Substitutions in an antibody Fv directed at an AlpA family transcriptional regulator from Burkholderiales

Target sequence: MATHTDTAARVDTAGIAAMLGCTRAHVTDRLTKRPDFPKPFINVSQKMRYWRLGDVQAFLQGKRGTR

Starting heavy and light chains, each numbered sequentially: VH: QVQLVQSGAEVKKPGSSVKVSCKASGGTLSSPDVSWVRQAPGQGLEWMGWILIIVDKTNYAQKFQGRVIITADESSNTAYMELNSLKSEDTAVYYCAKGPLIFDSSSPGISIEVSGIWGQGTMVTVSS VL: DIVLTQTPLSLPVSLGDQASISCRSSQSVVNSNGNNYLHWYLQKPGQSPKLLIYKASNRYSGVPDRFSGSGSGTDFTLKISRVEAEDLGVYFCSQTYQGPLLTFGAGTKLELK

Computed backbone of the complex, before any changes:
């Protein structure tokens, strides 16, 4: 399937940084290294990684391991 | 259903330090931030600083830069605010707060962090 | 820094009155998409602040419809159509336009005549 399906519903590390008001380095060096952070659905290289926006939003809202 | 429970009241001498804890129950502390706000007796609300827990990023109000340290321990679901070099004008109720993260539906890269969940407050009294 | 100026500082009312509280921002708090990053809180005596209105006009969950917010840019108003005893307390406006930096207005005390 195309690597760019749902372009409006995907986000890269720059987009995640913008969502959080932090630097891209915070995202690449800390956030994406967390074991509970969602896996990218497109992972070609460090600079071509995309996540489903809904997965990132759910993670940010605390929908990871709450009892 | 998330609740923030803070440590008990403290009486401190000028020049000392205080560390207030804020424990989340019924949910996770790290979704994704905690703010600290204080209120002197009979006065308004004063923002002290904030931690974005998931990337361990802090920001402090200029007034408190160099005196405040905000940290979080995800394993204990607890945030902390430490205020050093206490003065009598630091006498206040100290609140931790976090809010639902509200995403702007017109711009998915924008989040609005609004403090909708507050701890009960911790009175810190600084006197000789 | 953005300064928020609330008027009046004290607002005596009778139950059932309309009430109107103003918040003026020293700088615009509206972004390019038309979103106003100005919010309203109520602090009842002995309690923590509670969120009432976010983004100028949106009622938070569980807030009665007698509360309404309006305004854009620099001038904002909170209205209460019929004041009830549970509405008494201090109302604060707050901005997150400069987030993570937050500022609060000085508060407006809504109290009985």
């Amino acid at each position: 399937m195309a690597t760019h399906t749902d372009t409006a519903a995907r986000v890269d590390t720059a987009g995640i940084a913008a969502m959080l008001g932090c630097t891209r380095a915070h995202v690449t060096d800390r956030l994406t290294k967390r074991p509970d952070f969602p896996k990218p659905f497109i992972n070609v290289s460090q600079k071509m990684r995309y996540w489903r926006l809904g997965d990132v939003q759910a993670f940010l809202q605390g929908k990871r391991g709450t009892r | 259903q998330v609740q923030l429970v803070q440590s008990g009241a403290e009486v401190k001498k000028p020049g000392s330090s205080v560390k207030v804890s804020c424990k989340a129950s019924g949910g996770t502390l790290s979704s994704p931030d905690v703010s600290w706000v204080r209120q002197a007796p009979g006065q308004g609300l004063e923002w002290m600083g904030w931690i974005l827990i998931i990337v361990d990023k802090t920001n402090y109000a200029q007034k408190f830069q160099g005196r405040v340290i905000i940290t979080a321990d995800e394993s204990s679901n607890t945030a902390y605010m430490e205020l050093n070099s206490l003065k009598s004008e630091d006498t206040a109720v100290y609140y931790c707060a976090k809010g639902p993260l509200i995403f702007d539906s017109s711009s998915p890269g924008i989040s609005i962090e609004v403090s909708g969940i507050w701890g009960q407050g911790t009175m810190v009294t600084v006197s000789s | 820094d953005i300064v928020l100026t609330q008027t009046p500082l004290s607002l005596p009312v009778s139950l059932g009155d309309q009430a109107s509280i103003s918040c003026r921002s020293s700088q615009s708090v509206v972004n390019s998409n038309g979103n106003n990053y100005l919010h309203w809180y109520l602090q009842k005596p002995g309690q923590s602040p509670k969120l009432l209105i976010y983004k100028a006009s949106n009622r938070y969950s569980g807030v009665p419809d007698r509360f309404s917010g309006s305004g854009s840019g620099t001038d904002f108003t909170l209205k209460i159509s019929r004041v009830e005893a549970e509405d008494l307390g201090v109302y604060f406006c707050s901005q997150t336009y400069q987030g993570p930096l937050l500022t609060f207005g000085a508060g407006t005390k809504l109290e009985l005549k």

All structures and effects described here come from a prediction model, not from measurement, and real binding may differ.

1. The first mutant changes heavy proline 32 to threonine and heavy isoleucine 54 to histidine. Pro32 grazes target Leu60, while Ile54 lies against target Leu20, Leu31, Arg34 and Phe59. Predicted affinity falls relative to the reference, meaning the best design so far, here the starting one. The mutant cannot be placed reliably on the target. Polar histidine may suit this largely hydrophobic patch poorly, and losing proline may loosen CDR-H1.

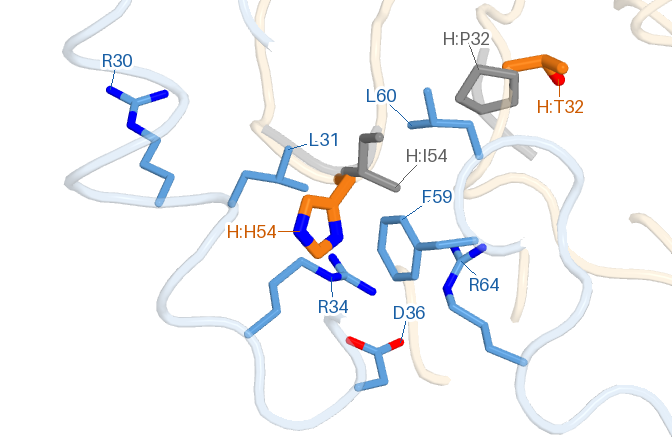
Heavy His54 and Thr32, overlaid on the reference pose near target Leu31, Phe59 and Leu60, with old side chains gray, new ones orange and target residues blue. Dashes in these pictures mark polar contacts in a single prediction; the discussion ignores those that don't recur across predictions.

2. Heavy isoleucine 54 goes to valine, and heavy serine 111, which has no stable target contact, to alanine. Ile54 again starts against target Leu20, Leu31, Arg34 and Phe59. Modelled affinity after these substitutions stands above that of the reference. Val54 gives up only Leu20, Ala111 brushes target Met19, and the heavy Leu101 backbone gains a hydrogen bond to target Gln61. Small nonpolar side chains may let the loops settle better, though neither substitution is isolated. This mutant becomes the reference.

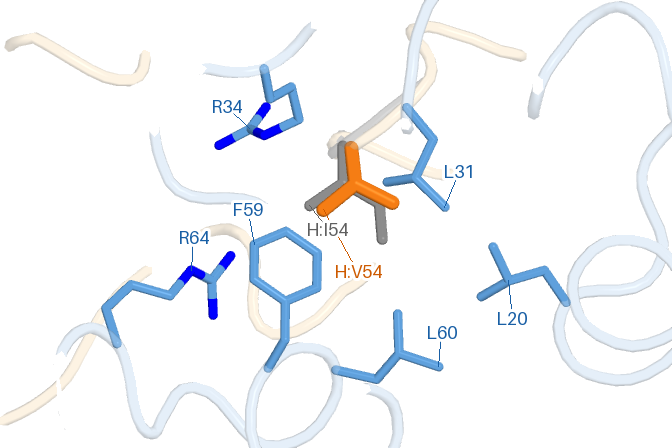
Heavy isoleucine 54 to valine, beside target Leu20, Leu31, Arg34 and Phe59.

3. Heavy serine 30 is changed to tryptophan and heavy alanine 111 to leucine. The Ser30 backbone hydrogen-bonds to target Arg64, and Ala111 lightly touches target Met19. The model suggests that the pair leaves affinity lower than before. Leu111 rests more firmly on Met19, but Trp30 only skims target Arg34. The Arg64 bond and the bond from heavy Leu101 to target Gln61 both disappear, which probably outweighs the added packing.

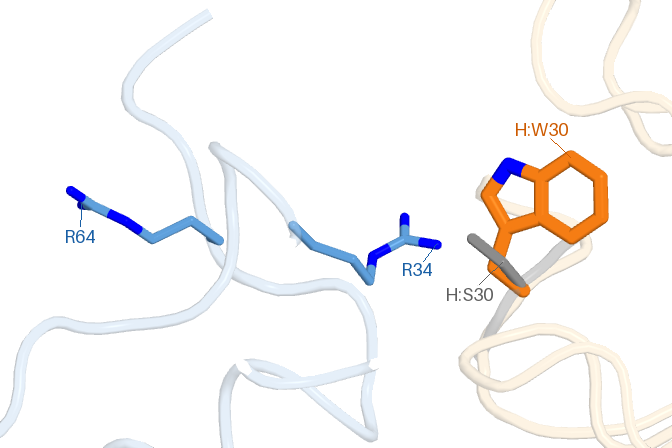
Heavy serine 30 to tryptophan, with target Arg34 and Arg64.

4. Heavy proline 32 becomes tryptophan and heavy leucine 101 becomes tyrosine. In the reference, Pro32 contacts target Leu20, and Leu101 contacts target Leu60 while bonding through its backbone to target Gln61. Benchmarked against the reference, the mutant ranks far lower for predicted binding. No dependable binding mode emerges, perhaps because two large rings cannot be accommodated over these leucines.

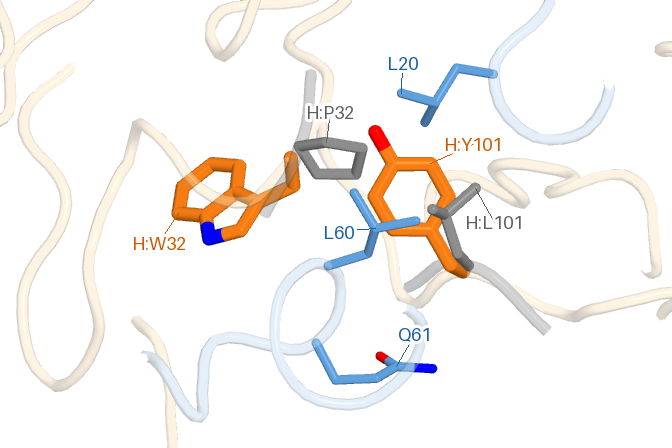
Heavy Trp32 and Tyr101, with target Leu20, Leu60 and Gln61.

5. Heavy serine 30, bonded to target Arg64, is replaced by threonine, and heavy serine 31, which rests against target Gln61, by tyrosine. The mutant's computed affinity decreases. Tyr31 reaches target Leu20 and Leu60 and hydrogen-bonds to the target Met19 backbone, but Thr30 loses Arg64. Heavy Val54 also leaves target Leu31, and heavy Leu101 leaves Leu60. The new ring seems to displace existing contacts as it makes its own.

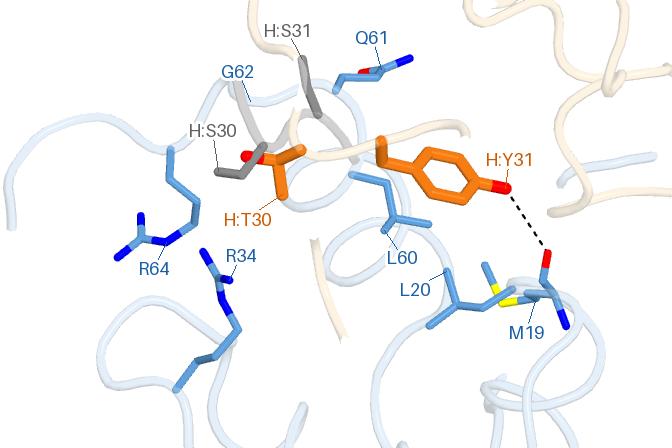
Heavy Thr30 and Tyr31, with target Met19, Leu20, Leu60, Gln61 and Arg64.

6. Heavy serine 31 and heavy proline 32 are each changed to asparagine. They contact target Gln61 and Leu20, respectively. For this mutant, expected affinity falls relative to the reference, and its position on the target is uncertain. Asparagine supplies neither the rigidity nor the nonpolar surface of proline, which may account for the loss.

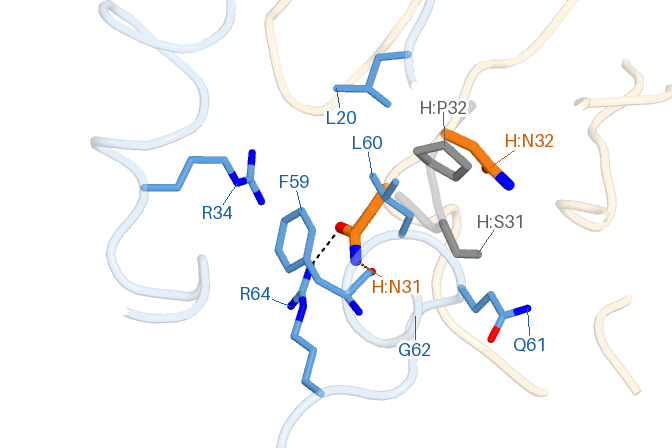
Heavy Asn31 and Asn32, near target Leu20, Leu60 and Gln61.

7. Heavy serine 30 to threonine is paired with heavy glycine 109 to tyrosine. Ser30 holds the bond to target Arg64, whereas Gly109 makes only glancing contact with target Met19 and Leu53. Predicted affinity stands below that of the reference. Tyr109 meets target Thr7, Val11 and Leu53 and hydrogen-bonds to the target Arg10 backbone. Thr30 again loses Arg64, as did Trp30, so position 30 is the likelier source of the decline.

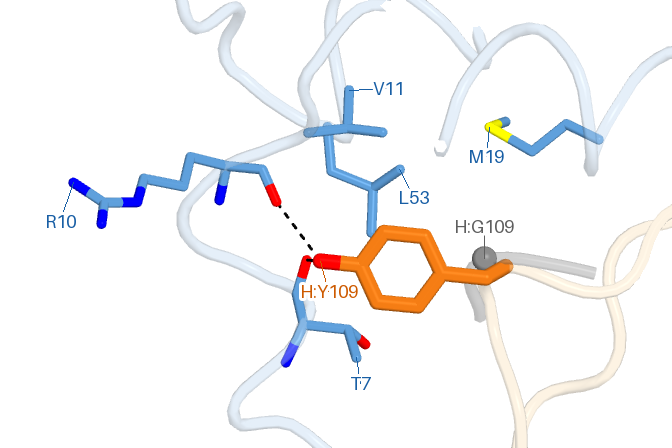
Heavy glycine 109 to tyrosine, among target Thr7, Arg10, Val11, Met19 and Leu53.

8. Heavy glycine 109 to tyrosine is combined with light leucine 102 to glutamate. Gly109 skirts target Met19 and Leu53, and light Leu102 has no persistent target contact. The model suggests that affinity is now higher than before. Tyr109 lies against Met19, and heavy Val55 gains target Cys22, while light Glu102 stays out of the interface. The ring plausibly covers hydrophobic surface that glycine leaves bare, although an indirect effect of the glutamate cannot be excluded. Both substitutions pass into the reference.

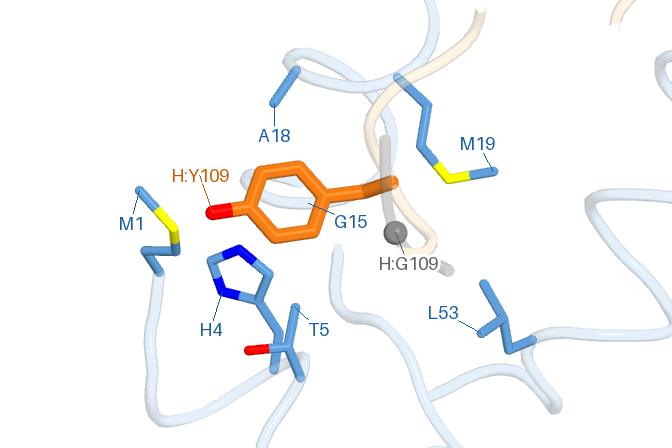
Heavy glycine 109 to tyrosine, with target Gly15, Ala18, Met19 and Leu53.

9. Heavy valine 54 goes to methionine and heavy aspartate 56 to glutamine. Val54 sits against target Leu31 and Phe59, and Asp56 grazes target Arg30. Against the reference, the mutant ranks far lower for modelled binding. Met54 extends to target Arg34 and Leu60, and Gln56 remains marginal, but heavy Ser30 loses its bond to target Arg64. The longer side chain at 54 may push the neighboring CDR-H1 out of place.

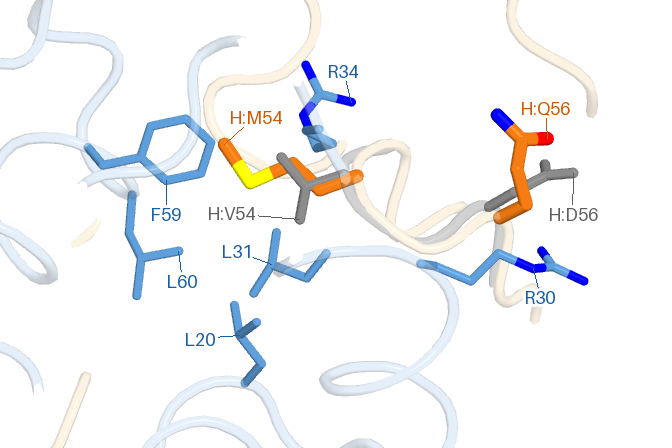
Heavy Met54 and Gln56, with target Arg30, Leu31, Arg34, Phe59 and Leu60.

10. Heavy leucine 101 is changed to phenylalanine and heavy tyrosine 109 to leucine. Leu101 engages target Leu60 and Gln61, and Tyr109 covers target Met19. The mutant's predicted affinity decreases. Both positions keep their partners, with Phe101 adding target Leu20 and Leu109 adding target Val11, so the contacts do not explain the result.

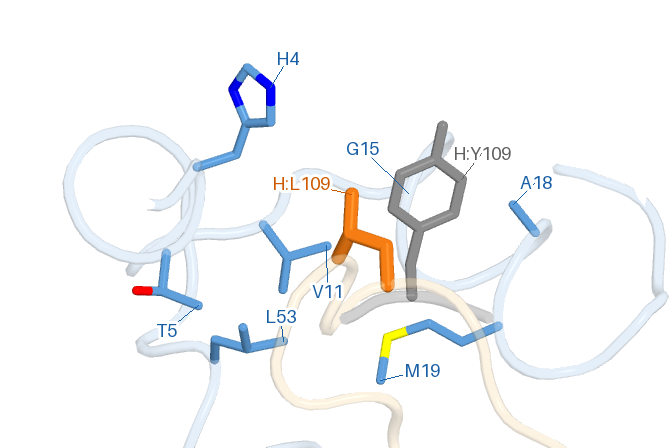
Heavy tyrosine 109 to leucine, near target Val11, Met19 and Leu53.

11. Heavy valine 55 becomes alanine and heavy leucine 101 becomes isoleucine. Val55 nestles among target Cys22, His26, Arg30 and Leu31, its backbone bonded to Arg30, and Leu101 engages target Leu60 and Gln61. Computed affinity falls sharply relative to the reference, and the model finds no convincing placement. Alanine probably underfills the site at 55, and the branch near isoleucine's backbone may disturb the Gln61 bond.

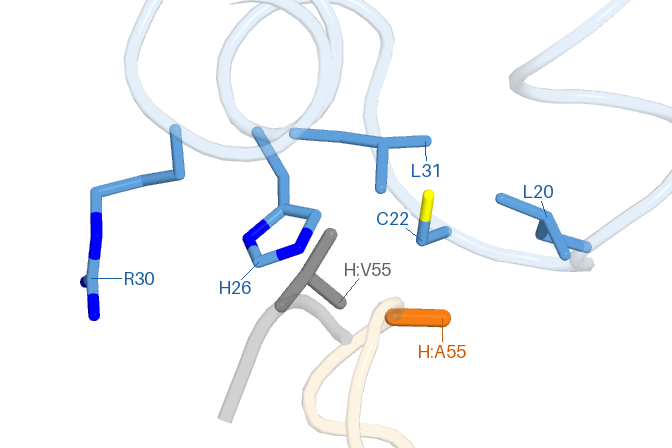
Heavy valine 55 to alanine, with target Cys22, His26, Arg30 and Leu31.

12. Heavy phenylalanine 103 and heavy tyrosine 109 are each replaced by valine. Phe103 spans target Met19, Gln57 and Gln61, and Tyr109 also contacts Met19. Expected affinity stands far below that of the reference. Val109 retains Met19, but Val103 has no lasting partner, and heavy Pro108 comes away from target Leu53. Valine appears too short to bridge the surface that the ring at 103 covers.

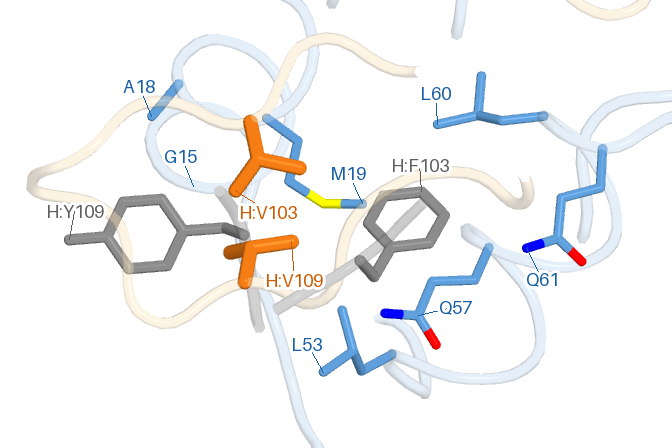
Heavy Val103 and Val109, with target Met19, Leu53, Gln57 and Gln61.

13. Heavy aspartate 56 goes to serine and heavy glutamate 113 to phenylalanine. Asp56 only brushes target Arg30, and Glu113 has no stable contact. The model suggests that these substitutions leave affinity much higher than before. Phe113 settles against target Leu20 and heavy Ala111 against target Met19, while Ser56 stays peripheral and heavy Lys57 loses its bond to the target Gly21 backbone. Exchanging a charge for a ring beside hydrophobic residues is the likely benefit, though serine may contribute. This mutant becomes the reference.

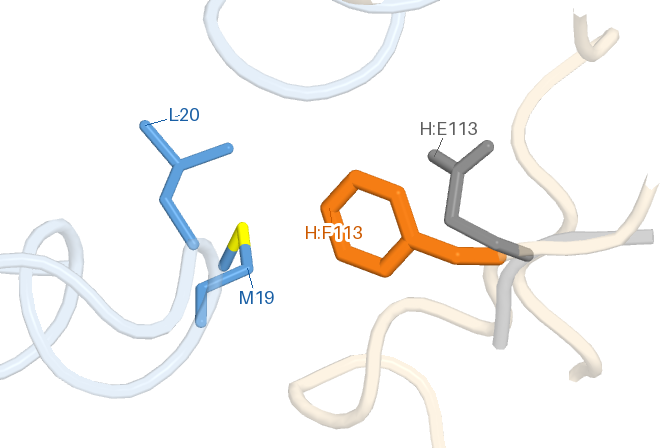
Heavy glutamate 113 to phenylalanine, beside target Met19 and Leu20.

14. Heavy proline 32, now against target Leu60, is changed to isoleucine, and heavy valine 54, against target Leu31 and Phe59, to tyrosine. Compared with the reference, the mutant ranks far lower for predicted binding. Both positions keep their partners, Tyr54 adds target Arg34, and heavy Lys57 regains its bond to target Gly21. However, heavy Thr28, Ser30 and Ser31 lose target Gly62, Arg64 and Gln61, respectively. Bulk at 54, the loss of proline, or both may shift CDR-H1.

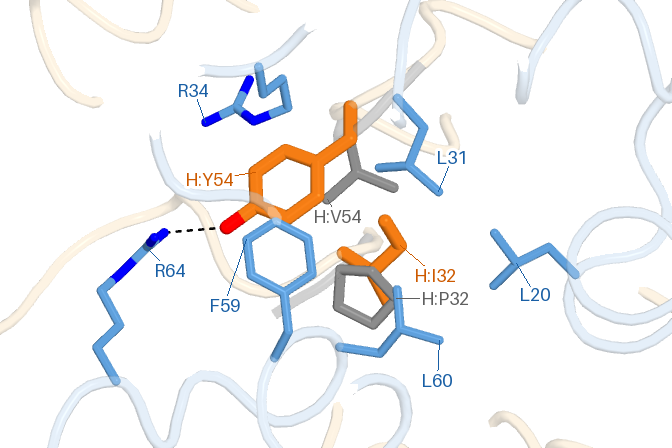
Heavy Ile32 and Tyr54, with target Leu31, Arg34, Phe59, Leu60 and Arg64.

15. Heavy proline 108 becomes methionine and heavy alanine 111 becomes valine. Pro108 contacts target Leu53 and bonds through its backbone to target Gln57, and Ala111 rests on target Met19. The mutant's modelled affinity decreases. Val111 adds a backbone-to-backbone bond with Met19, but Met108 gives up both of proline's partners. Heavy Tyr109 loses target Val11 and its bond to target Arg10, and heavy Leu101 its bond to target Gln61. Proline probably holds CDR-H3 in the shape these contacts need.

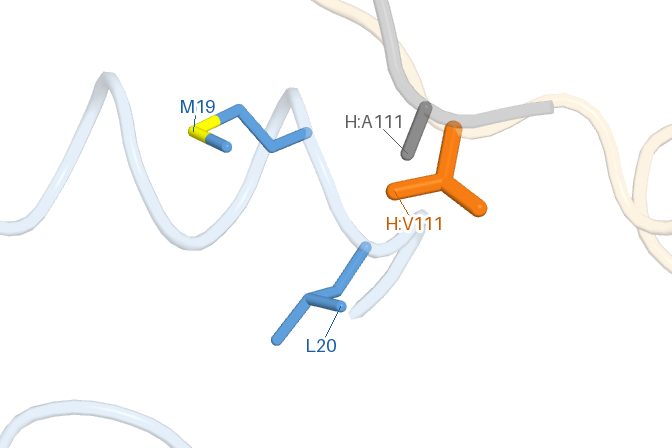
Heavy alanine 111 to valine, with target Met19 and Leu20.

16. Heavy leucine 52 goes to asparagine and heavy proline 108 to serine. Leu52 lies against target Leu20, and Pro108 engages target Leu53 and Gln57. For this mutant, predicted affinity falls steeply relative to the reference, and no trustworthy complex is obtained. Both substitutions put polar groups against target leucines, and serine may also loosen CDR-H3.

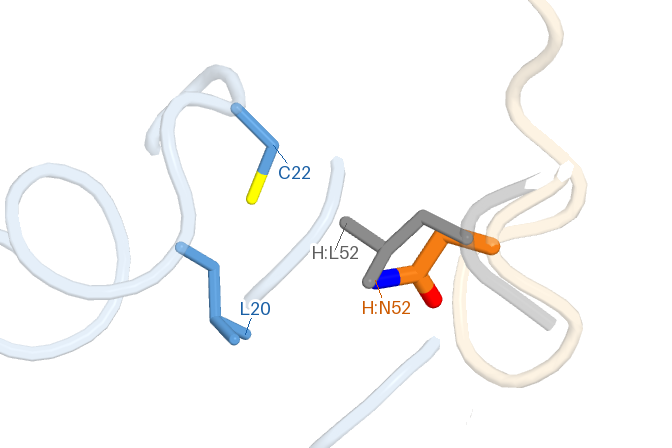
Heavy leucine 52 to asparagine, overlaid on the reference pose near target Leu20 and Cys22.

The best design overall is mutant 13, which has a confidently modelled interface and is predicted to bind far better than the start. It carries heavy Val54, Ser56, Tyr109, Ala111 and Phe113, together with light Glu102.

Final sequences: VH: QVQLVQSGAEVKKPGSSVKVSCKASGGTLSSPDVSWVRQAPGQGLEWMGWILIVVSKTNYAQKFQGRVIITADESSNTAYMELNSLKSEDTAVYYCAKGPLIFDSSSPYIAIFVSGIWGQGTMVTVSS VL: DIVLTQTPLSLPVSLGDQASISCRSSQSVVNSNGNNYLHWYLQKPGQSPKLLIYKASNRYSGVPDRFSGSGSGTDFTLKISRVEAEDLGVYFCSQTYQGPLETFGAGTKLELK

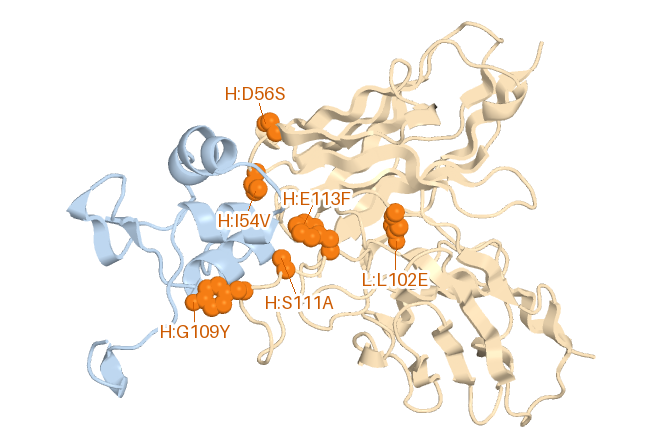
The final complex, with the target pale blue, the binder pale orange and the side chains that differ from the start as orange spheres.

The predictions favor a heavy chain that covers the target's hydrophobic surface with side chains of fitting size, although every substitution was scored in a pair and individual roles are inferred. Target Met19 and Leu20 suit rings at heavy 103 and 113, a small alanine at heavy 111 and leucine at heavy 52. Heavy Tyr109 extends the interface to target Arg10, Val11 and Leu53. Compact valines at heavy 54 and 55 suit the patch around target Leu31, and heavy Leu101 suits target Leu60 and Gln61. Polar anchors border this surface: heavy Ser30 bonds to target Arg64, the heavy Val55 backbone to target Arg30, and heavy Glu74 forms a salt bridge with target Arg34.

The predictions disfavor replacing heavy Ser30, Pro32, Leu101 or Pro108, placing long or aromatic side chains at heavy 54, shrinking heavy 55 or 103, and setting polar groups against the target's leucines. Added contacts generally do not pay when they come at the cost of the hydrogen bonds to target Arg64 or Gln61.